# Side-chain replacements in an antibody Fv against an Emticicia response regulator

The starting design is an antibody Fv modelled on a largely basic surface of its target, a LytR/AlgR family response regulator transcription factor from Emticicia. All structures and changes in binding described here come from computation, not experiment.

Target sequence: MTQINLNFKTSILPNEMMYFVAGINYTIIYYKNRTEIICVPLKKIEEKLQSYPFCRIHKSYLVNVNYMSDRKTRYLIEMTDNSILTISRRKTSAFKKFLKKNASVKALTKKRVINADYPAPESK

Starting design: VH: EVKLEESGGGLVQPGGSMKLSCAASGFTPSDVFMDWVRQSPEKGLEWVAEIGDDVSDGAIHYAESVKGRFTVSRDDSKSSVYLQMNSLRAEDTGIYYCSGDDFDYWGQGTLVTVSA VL: QVVLTQSPGIMSASPGEKVTITCSASSSVLEMYWFQQKPGTSPKLWIYSTSDLESGVPARFRGSGSGTSYSLTISRMEAEDAATYYCQQPYYYPVTFGGGTKLEIK

Co-folded model of the target and the binder:
């Protein structure tokens, strides 16, 4: 397994990463069972992971497509940890191209259910 | 240049059927999400149906008010999307728009009038 | 389903006046879309993802908001801005629109 150095302190195994979330001055790494905060811009992480199945779906989200479990709506995906992430409108074309190149993700789009709903949460 | 053109509207009696067509040019319908949206004075804009792109396997969703009565379909060889409307009611009266690429493109609309 | 309530239903503004149109959601949504429609024409996507202007939209337009409360603001009204504006949430089924705000020029 090849480790990828994100900075001088942090190395990752790409196949164990689910997704990355950008904050103002930091990035949150979501592993299968834990999180970690690093001071590395999401753009640099994306560059280091170019050869791996990571897709920039939002200005704030870089996701490993192997950890996508469902497509709830045209703009919403569910990750295997049950997190719901947004695909931004400007990223939808790139996301489609990425999905066409990654056969493992096609299983997430099998649902042809008329009214397979993801209703809004009820207000409190 | 992207264009959408709806056709097939007209006058129909309650309980009747009608099929709307949406001809697309400048893109292939299965490359994007396509929607039907209708407009009436009473309800304003009302989303009717969605047919997803090819990577979504053309997944289809309907508004509750039309479920079981309307069927959306797509034929890329004719560059067209269709809306089959059955068991029509007066409240289905309105202008029906075809919309594509995440509501980026809209046709001019076709009028459907359901009246005895 | 998410009900979108726009306010006001109708308003008038003089040229140069600041205009604010609001959209309130019955439950929290992620982002808001806005459409402009002029009489005899189809709707046009105007603002997407709450604050992003569609290509060709004048810089005097601004979208903002989060959760259940969203707004469209025109910093200085111009005659060409007279239209009906609709908010939309496309994130949850069924996709829903607001009832519209008719903006008139004085």
């Amino acid at each position: 397994m090849t480790q990828i150095n994100l900075n001088f302190k942090t190395s990752i195994l790409p196949n164990e990463m689910m997704y990355f979330v950008a904050g103002i001055n930091y990035t949150i790494i979501y592993y299968k069972n834990r999180t970690e905060i690093i001071c590395v811009p999401l753009k640099k992480i994306e560059e280091k992971l170019q050869s791996y199945p990571f897709c920039r779906i939002h200005k704030s989200y870089l996701v490993n497509v192997n950890y996508m479990s469902d497509r709830k709506t045209r703009y919403l995906i569910e990750m295997t940890d049950n997190s719901i992430l947004t695909i931004s409108r400007r990223k939808t074309s790139a996301f489609k191209k990425f999905l066409k190149k990654n056969a493992s993700v096609k299983a997430l789009t099998k649902k042809r259910v008329i009214n397979a709903d993801y209703p809004a949460p009820e207000s409190k | 240049e992207v264009k959408l053109e709806e056709s097939g509207g007209g006058l129909v009696q309650p309980g009747g059927s009608m099929k709307l067509s949406c001809a697309a040019s400048g893109f292939t319908p299965s490359d994007v999400f396509m929607d039907w949206v209708r407009q009436s004075p009473e309800k304003g804009l009302e989303w009717v149906a969605e047919i997803g792109d090819d990577v979504s396997d053309g997944a289809i969703h309907y508004a509750e008010s039309v479920k079981g009565r309307f069927t959306v379909s797509r034929d890329d060889s004719k560059s067209s999307v269709y809306l089959q409307m059955n068991s029509l009611r007066a409240e289905d009266t309105g202008i029906y728009y075809c919309s594509g690429d995440d509501f980026d493109y809209w046709g001019q609309g076709t009028l459907v009038t359901v009246s005895a | 389903q998410v009900v979108l309530t726009q306010s006001p239903g109708i308003m008038s503004a003089s040229p140069g006046e600041k205009v604010t149109i609001t959209c309130s959601a019955s439950s929290s949504v992620l982002e808001m879309y806005w459409f402009q429609q002029k009489p005899g024409t189809s709707p046009k996507l105007w603002i997407y993802s709450t604050s992003d202007l569609e290509s060709g939209v004048p810089a005097r337009f601004r979208g903002s908001g989060s959760g259940t409360s969203y707004s469209l603001t025109i910093s200085r009204m111009e005659a060409e801005d007279a239209a009906t504006y609709y908010c939309q949430q496309p994130y949850y089924y069924p996709v829903t629109f607001g009832g519209g705000t008719k903006l008139e020029i004085k």

Binder residues are labelled heavy or light and numbered sequentially along each chain, not by an antibody scheme.

Target R74 forms salt bridges with heavy D35, E50 and D102 and lies against heavy F33 and F103. Heavy CDR2 meets the helix bearing target K96, L99 and K100. The tyrosines of light CDR3 cover target T73, Y75, L76 and the loop from D117 to P121, while both chains reach target R89.

Each step is compared with the reference, the best design so far, which is initially the starting design.

## 1. Heavy D102I and light Y91S

Heavy D102 pairs with target R74 and touches Y75. Light Y91 rests against target Y75, L76 and T86, and its backbone hydrogen-bonds to T73. Together, the replacements are predicted to destabilize the complex severely.

No reliable binding geometry emerges, and the reference is unchanged. Losing a polar partner for the arginine, an aromatic ring, or both could be responsible.

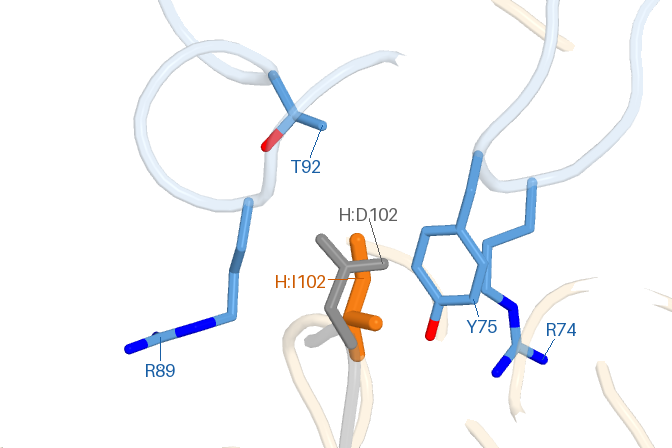
Heavy D102I near target R74, Y75 and R89, with the old side chain gray, the new one orange and target residues blue. Dashes in these pictures mark polar contacts in a single prediction; the text counts only contacts that most of the models share.

## 2. Heavy V55L and D104E, light E31N and Y48D

Heavy V55 sits against target K96, L99 and K100, and heavy D104 pairs with target R89. Light E31 grazes target H58, while light Y48 contacts target R89 and hydrogen-bonds to R90. The modelled interface deteriorates sharply, and the set is dropped.

The new contacts are uncertain. One possibility is that aspartate at light 48, although complementary in charge, is too short to replace the tyrosine against the arginines.

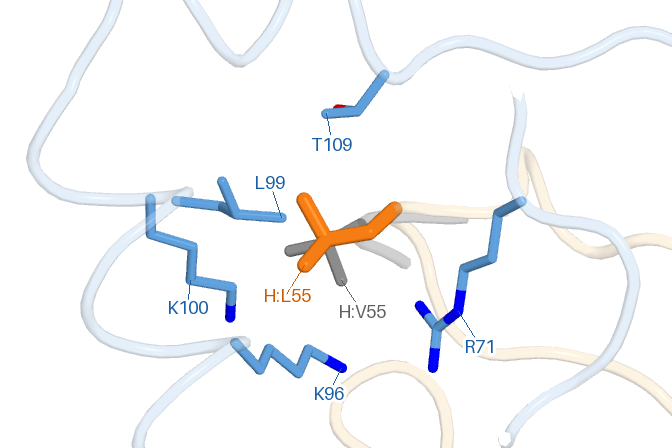
Heavy V55L beside target R71, K96, L99 and K100.

## 3. Heavy D35E and D57F, light Y92D and Y93E

Heavy D35 forms a salt bridge with target R74, whereas heavy D57 only brushes target T109 and K110. Light Y92 lies against target L76 and Y118 through P121, and light Y93 against target T73 and D117. This combination is expected to hurt badly and is discarded.

The variant cannot be placed reliably. Exchanging rings for acids probably sacrifices packing and may repel target D117.

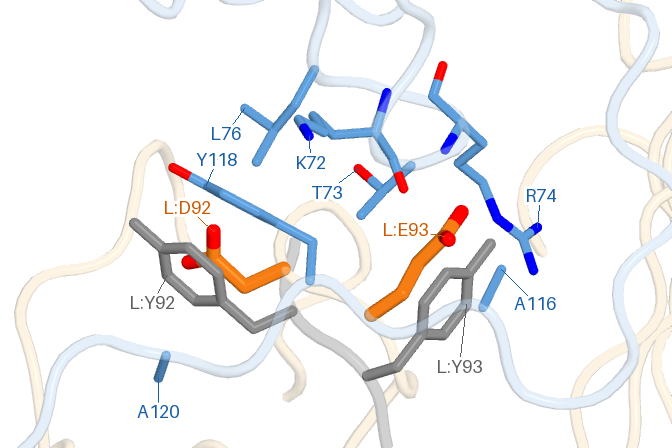
Light Y93E and Y92D, laid onto the reference pose, near target T73, L76, Y118 and A120.

## 4. Heavy V55N and light Y92G

Heavy V55 offers a nonpolar surface to the helix around target L99, and light Y92 spans target L76 and the loop around P119. The pair is predicted to be very harmful, so the reference stands.

There is no dependable structure to inspect, but a polar amide and a glycine plausibly weaken separate hydrophobic patches.

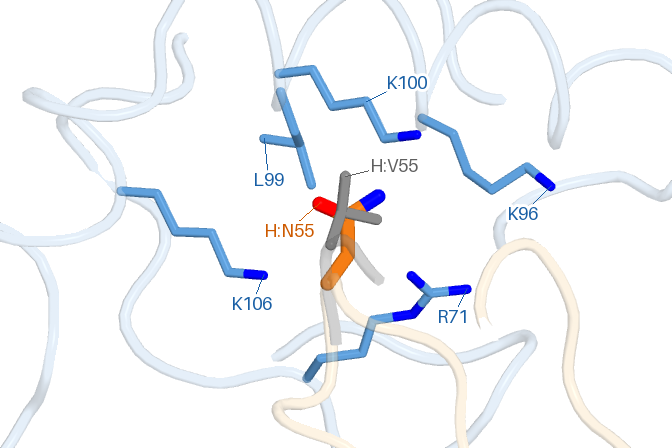
Heavy V55N with target R71, K96, L99 and K100.

## 5. Heavy D54W and D57W

Heavy D54 makes salt bridges with target K96 and K100, while heavy D57 lies at the fringe, near target T109 and K110. The tryptophans are predicted to destabilize the complex and are not kept.

Heavy W54 leans on target L99 and K100, and heavy W57 on target R112. Heavy D53 gains salt bridges to target R71 and K96, while heavy D31 loses its bridge to that lysine. Removing both acids beside a basic surface may cost more than the packing returns, but neither replacement is isolated.

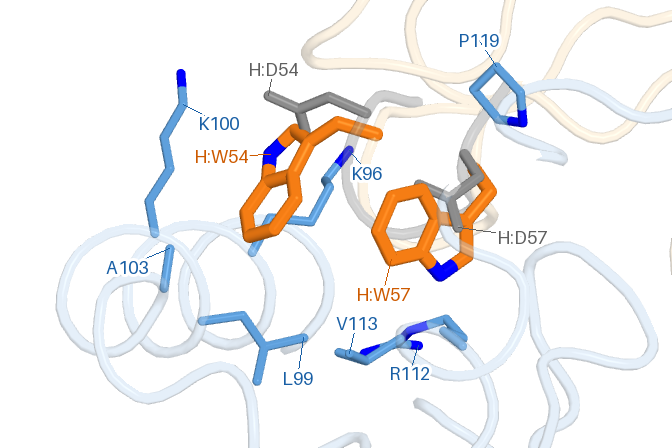
Heavy D57W and D54W near target K96, L99, K100 and R112, with the old binder laid onto the new pose.

## 6. Heavy D104W and light E54D

Both original acids form salt bridges with target R89. With these replacements the modelled interface deteriorates, leaving the reference in place.

Heavy W104 still lies against target R89 but cannot balance its charge, and the shorter light D54 makes no lasting contact. Losing both bridges at once is a likely cause.

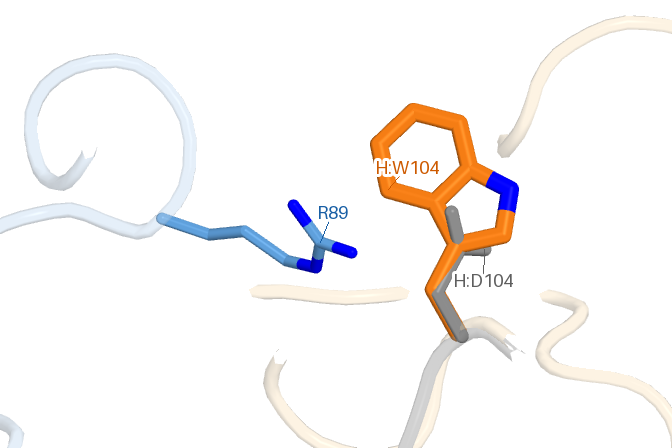
Heavy D104W beside target R89.

## 7. Heavy V55Q, light L30D, E31Q and Y91W

Heavy V55 contacts target K96, L99 and K100. Light L30 touches target L76, light E31 skims target H58, and light Y91 covers target Y75, L76 and T86. A large destabilization is predicted, and all four are set aside.

The binding geometry is unresolved. Polar groups at hydrophobic contacts, or an oversized ring at light 91, could contribute.

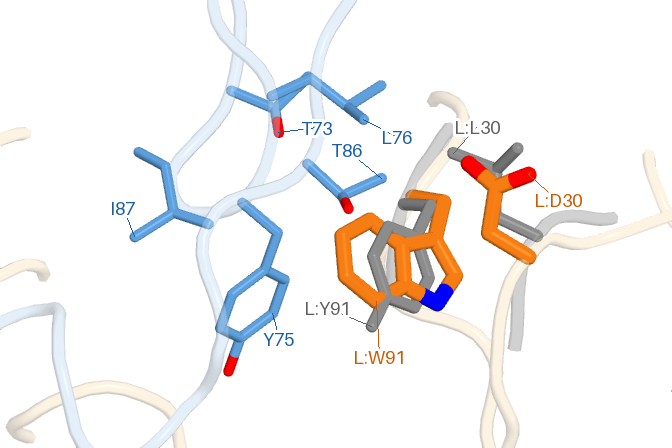
Light Y91W and L30D with target T73, Y75, L76 and T86.

## 8. Heavy E50D

Heavy E50 lies along target R74 and forms a salt bridge with it. Shortening this side chain is expected to hurt, so glutamate stays.

Heavy D50 keeps the bridge but loses the packing, suggesting that reach matters here as well as charge. Elsewhere, light L30 gains contact with target T86, and light Y33 loses contact with target R89.

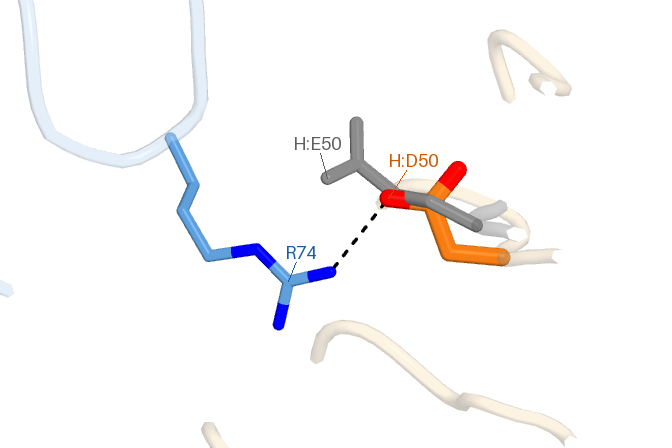
Heavy E50D beside target R74.

## 9. Heavy D102N

Heavy D102 belongs to the acidic cluster around target R74 and also touches target Y75. Its replacement is predicted to stabilize the complex, and this variant becomes the reference.

Heavy N102 hydrogen-bonds to target R74 and rests against both R74 and Y75, although light Y33 loses contact with target R89. Since heavy D35 and E50 already pair with target R74, a neutral amide may ease the crowding of negative charge while preserving a polar interaction. The isoleucine of step 1 offers no such side-chain bond.

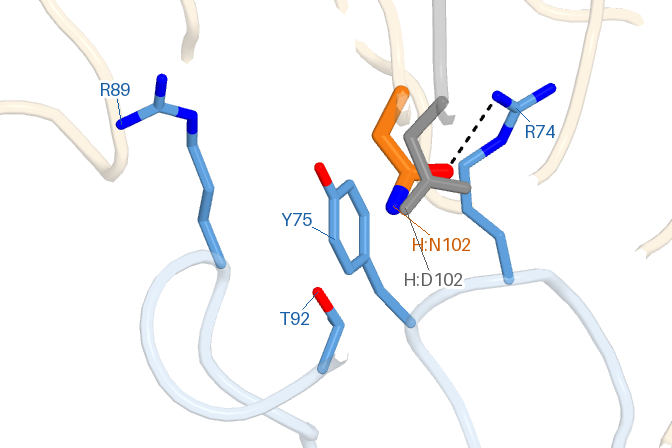
Heavy D102N with target R74, Y75, R89 and T92.

## 10. Heavy S56D and light Y91F

Heavy S56 scarcely reaches target R71. In this reference, light Y91 contacts target Y75 and L76 and bonds through its backbone to T73. The modelled interface improves, and both replacements are carried forward.

Heavy D56 forms a salt bridge with target R112, while light F91 keeps the tyrosine's contacts, so the hydroxyl appears dispensable. The added charge pair may explain the gain, though the two effects are not separated.

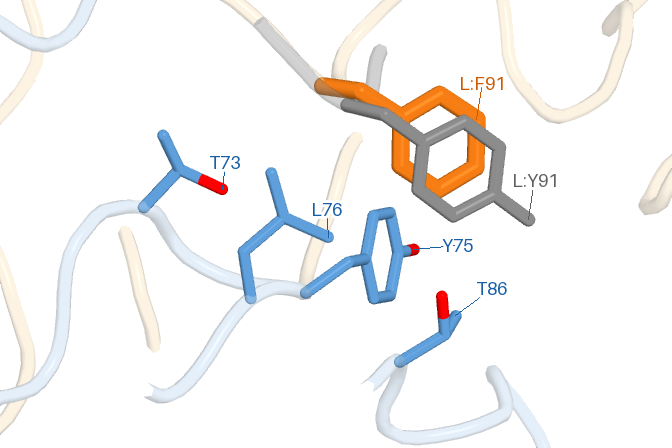
Light Y91F among target T73, Y75, L76 and T86.

## 11. Heavy D53I and light V95I

Heavy D53 rests against target K96, and light V95 has only marginal contact with target R74. The pair is predicted to be harmless but offers no clear gain, and the reference is retained.

Each isoleucine keeps its predecessor's contact. Heavy D56 switches its salt bridge from target R112 to R71, and heavy D31 gains one with target K100. Neighbouring acids may thus compensate for the lost charge.

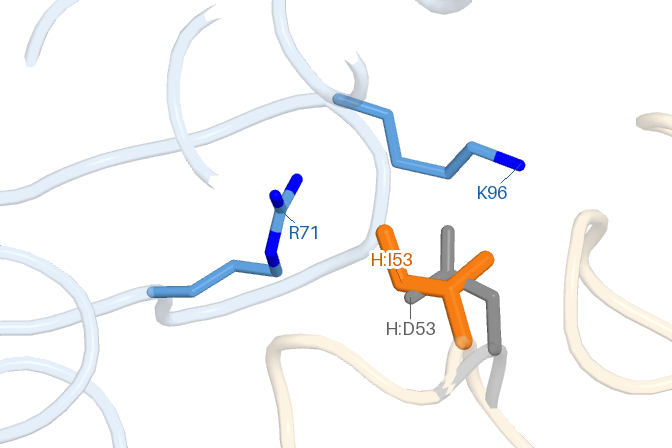
Heavy D53I near target R71 and K96.

## 12. Heavy D54W, light E54P, Y93H and V95I

Heavy D54 pairs with target K96 and K100, and light E54 with target R89. Light Y93 touches target T73, D117 and Y118, sharing a backbone hydrogen bond with the last, while light V95 grazes target R74. This set is expected to help and becomes the reference.

Heavy W54 lies against both lysines, and heavy D53 gains salt bridges to target R71 and K96. Light H93 keeps the backbone bond and adds a side-chain hydrogen bond to the backbone of target Y118. Light P54 has no persistent contact, and light I95 remains peripheral.

The new interactions may outweigh the lost bridges, but no single replacement can be credited. Heavy D54W also appears in step 5, so its value may depend on what accompanies it.

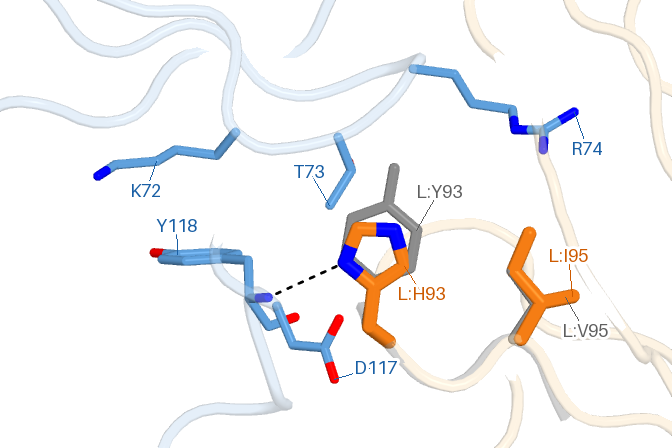
Light Y93H and V95I with target T73, R74, D117 and Y118.

## 13. Heavy F33A

The ring of heavy F33 lies against target R71 and R74. Removing it is predicted to be very harmful, and phenylalanine is kept.

Heavy A33 still touches target R74 but no longer reaches R71, and heavy N102 loses its hydrogen bond to target R74. The ring probably supports both arginines and helps position them for their polar partners.

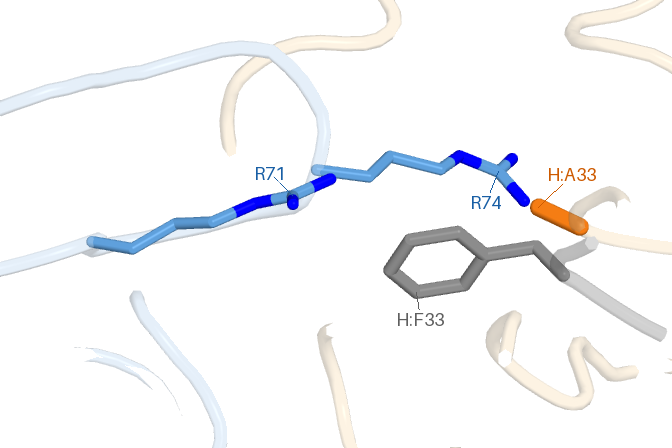
Heavy F33A beside target R71 and R74.

## 14. Heavy D35K and A59I, light S27G and F91L

Heavy D35 pairs with target R74, and heavy A59 touches target N115. Light S27 brushes target A120, while light F91 covers target Y75 and L76. The modelled interface deteriorates greatly, and the set is rejected.

No trustworthy arrangement is obtained. A lysine facing target R74 is a plausible source of repulsion, though the other replacements may contribute.

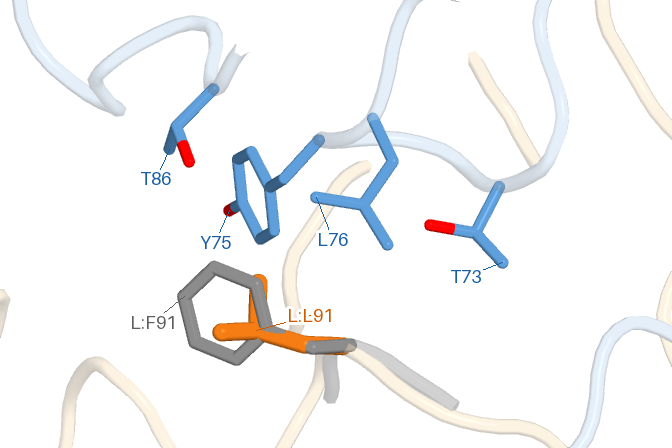
Light F91L, laid onto the reference pose, near target T73, Y75, L76 and T86.

## The final design and what the target favors

The best design comes from step 12 and is predicted to form a far more stable complex than the starting design. It carries heavy D54W, S56D and D102N with light E54P, Y91F, Y93H and V95I.

Final design: VH: EVKLEESGGGLVQPGGSMKLSCAASGFTPSDVFMDWVRQSPEKGLEWVAEIGDWVDDGAIHYAESVKGRFTVSRDDSKSSVYLQMNSLRAEDTGIYYCSGDNFDYWGQGTLVTVSA VL: QVVLTQSPGIMSASPGEKVTITCSASSSVLEMYWFQQKPGTSPKLWIYSTSDLPSGVPARFRGSGSGTSYSLTISRMEAEDAATYYCQQPFYHPITFGGGTKLEIK

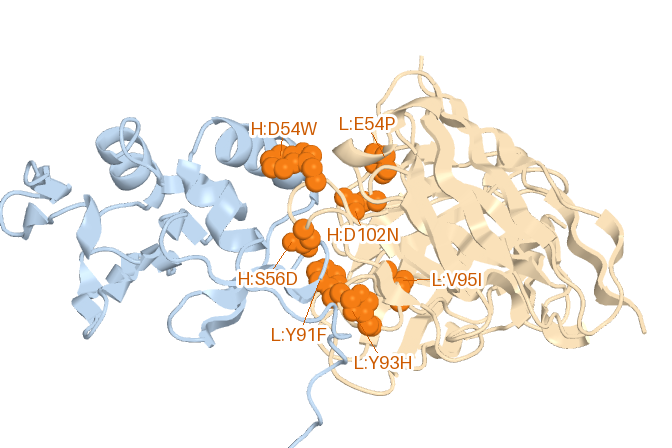
The whole final complex, with the target pale blue, the binder pale orange and side chains that differ from the start as orange spheres.

The clearest evidence, from single replacements, surrounds target R74. There the predictions favor an aromatic ring at heavy 33, the reach of glutamate at heavy 50 and a neutral amide at heavy 102, alongside the retained heavy D35.

Combined replacements support the remaining preferences less directly. Around target R71 and the K96 to K100 helix, the favored design mixes acids at heavy 53 and 56 with nonpolar side chains at heavy 54 and 55. Phenylalanine at light 91 suits target Y75 and L76, while light Y92 and H93 give packing and hydrogen bonds to the target loop from D117 to P121. Light Y48 supports target R89 and R90.

The predictions argue against shrinking these rings or exchanging them for acids, making heavy 55 polar, placing positive charge beside target R74, or removing both acidic partners of target R89 together. Basic as this surface is, they favor a balance of well-placed acids, neutral hydrogen bonds and aromatic packing over negative charge alone.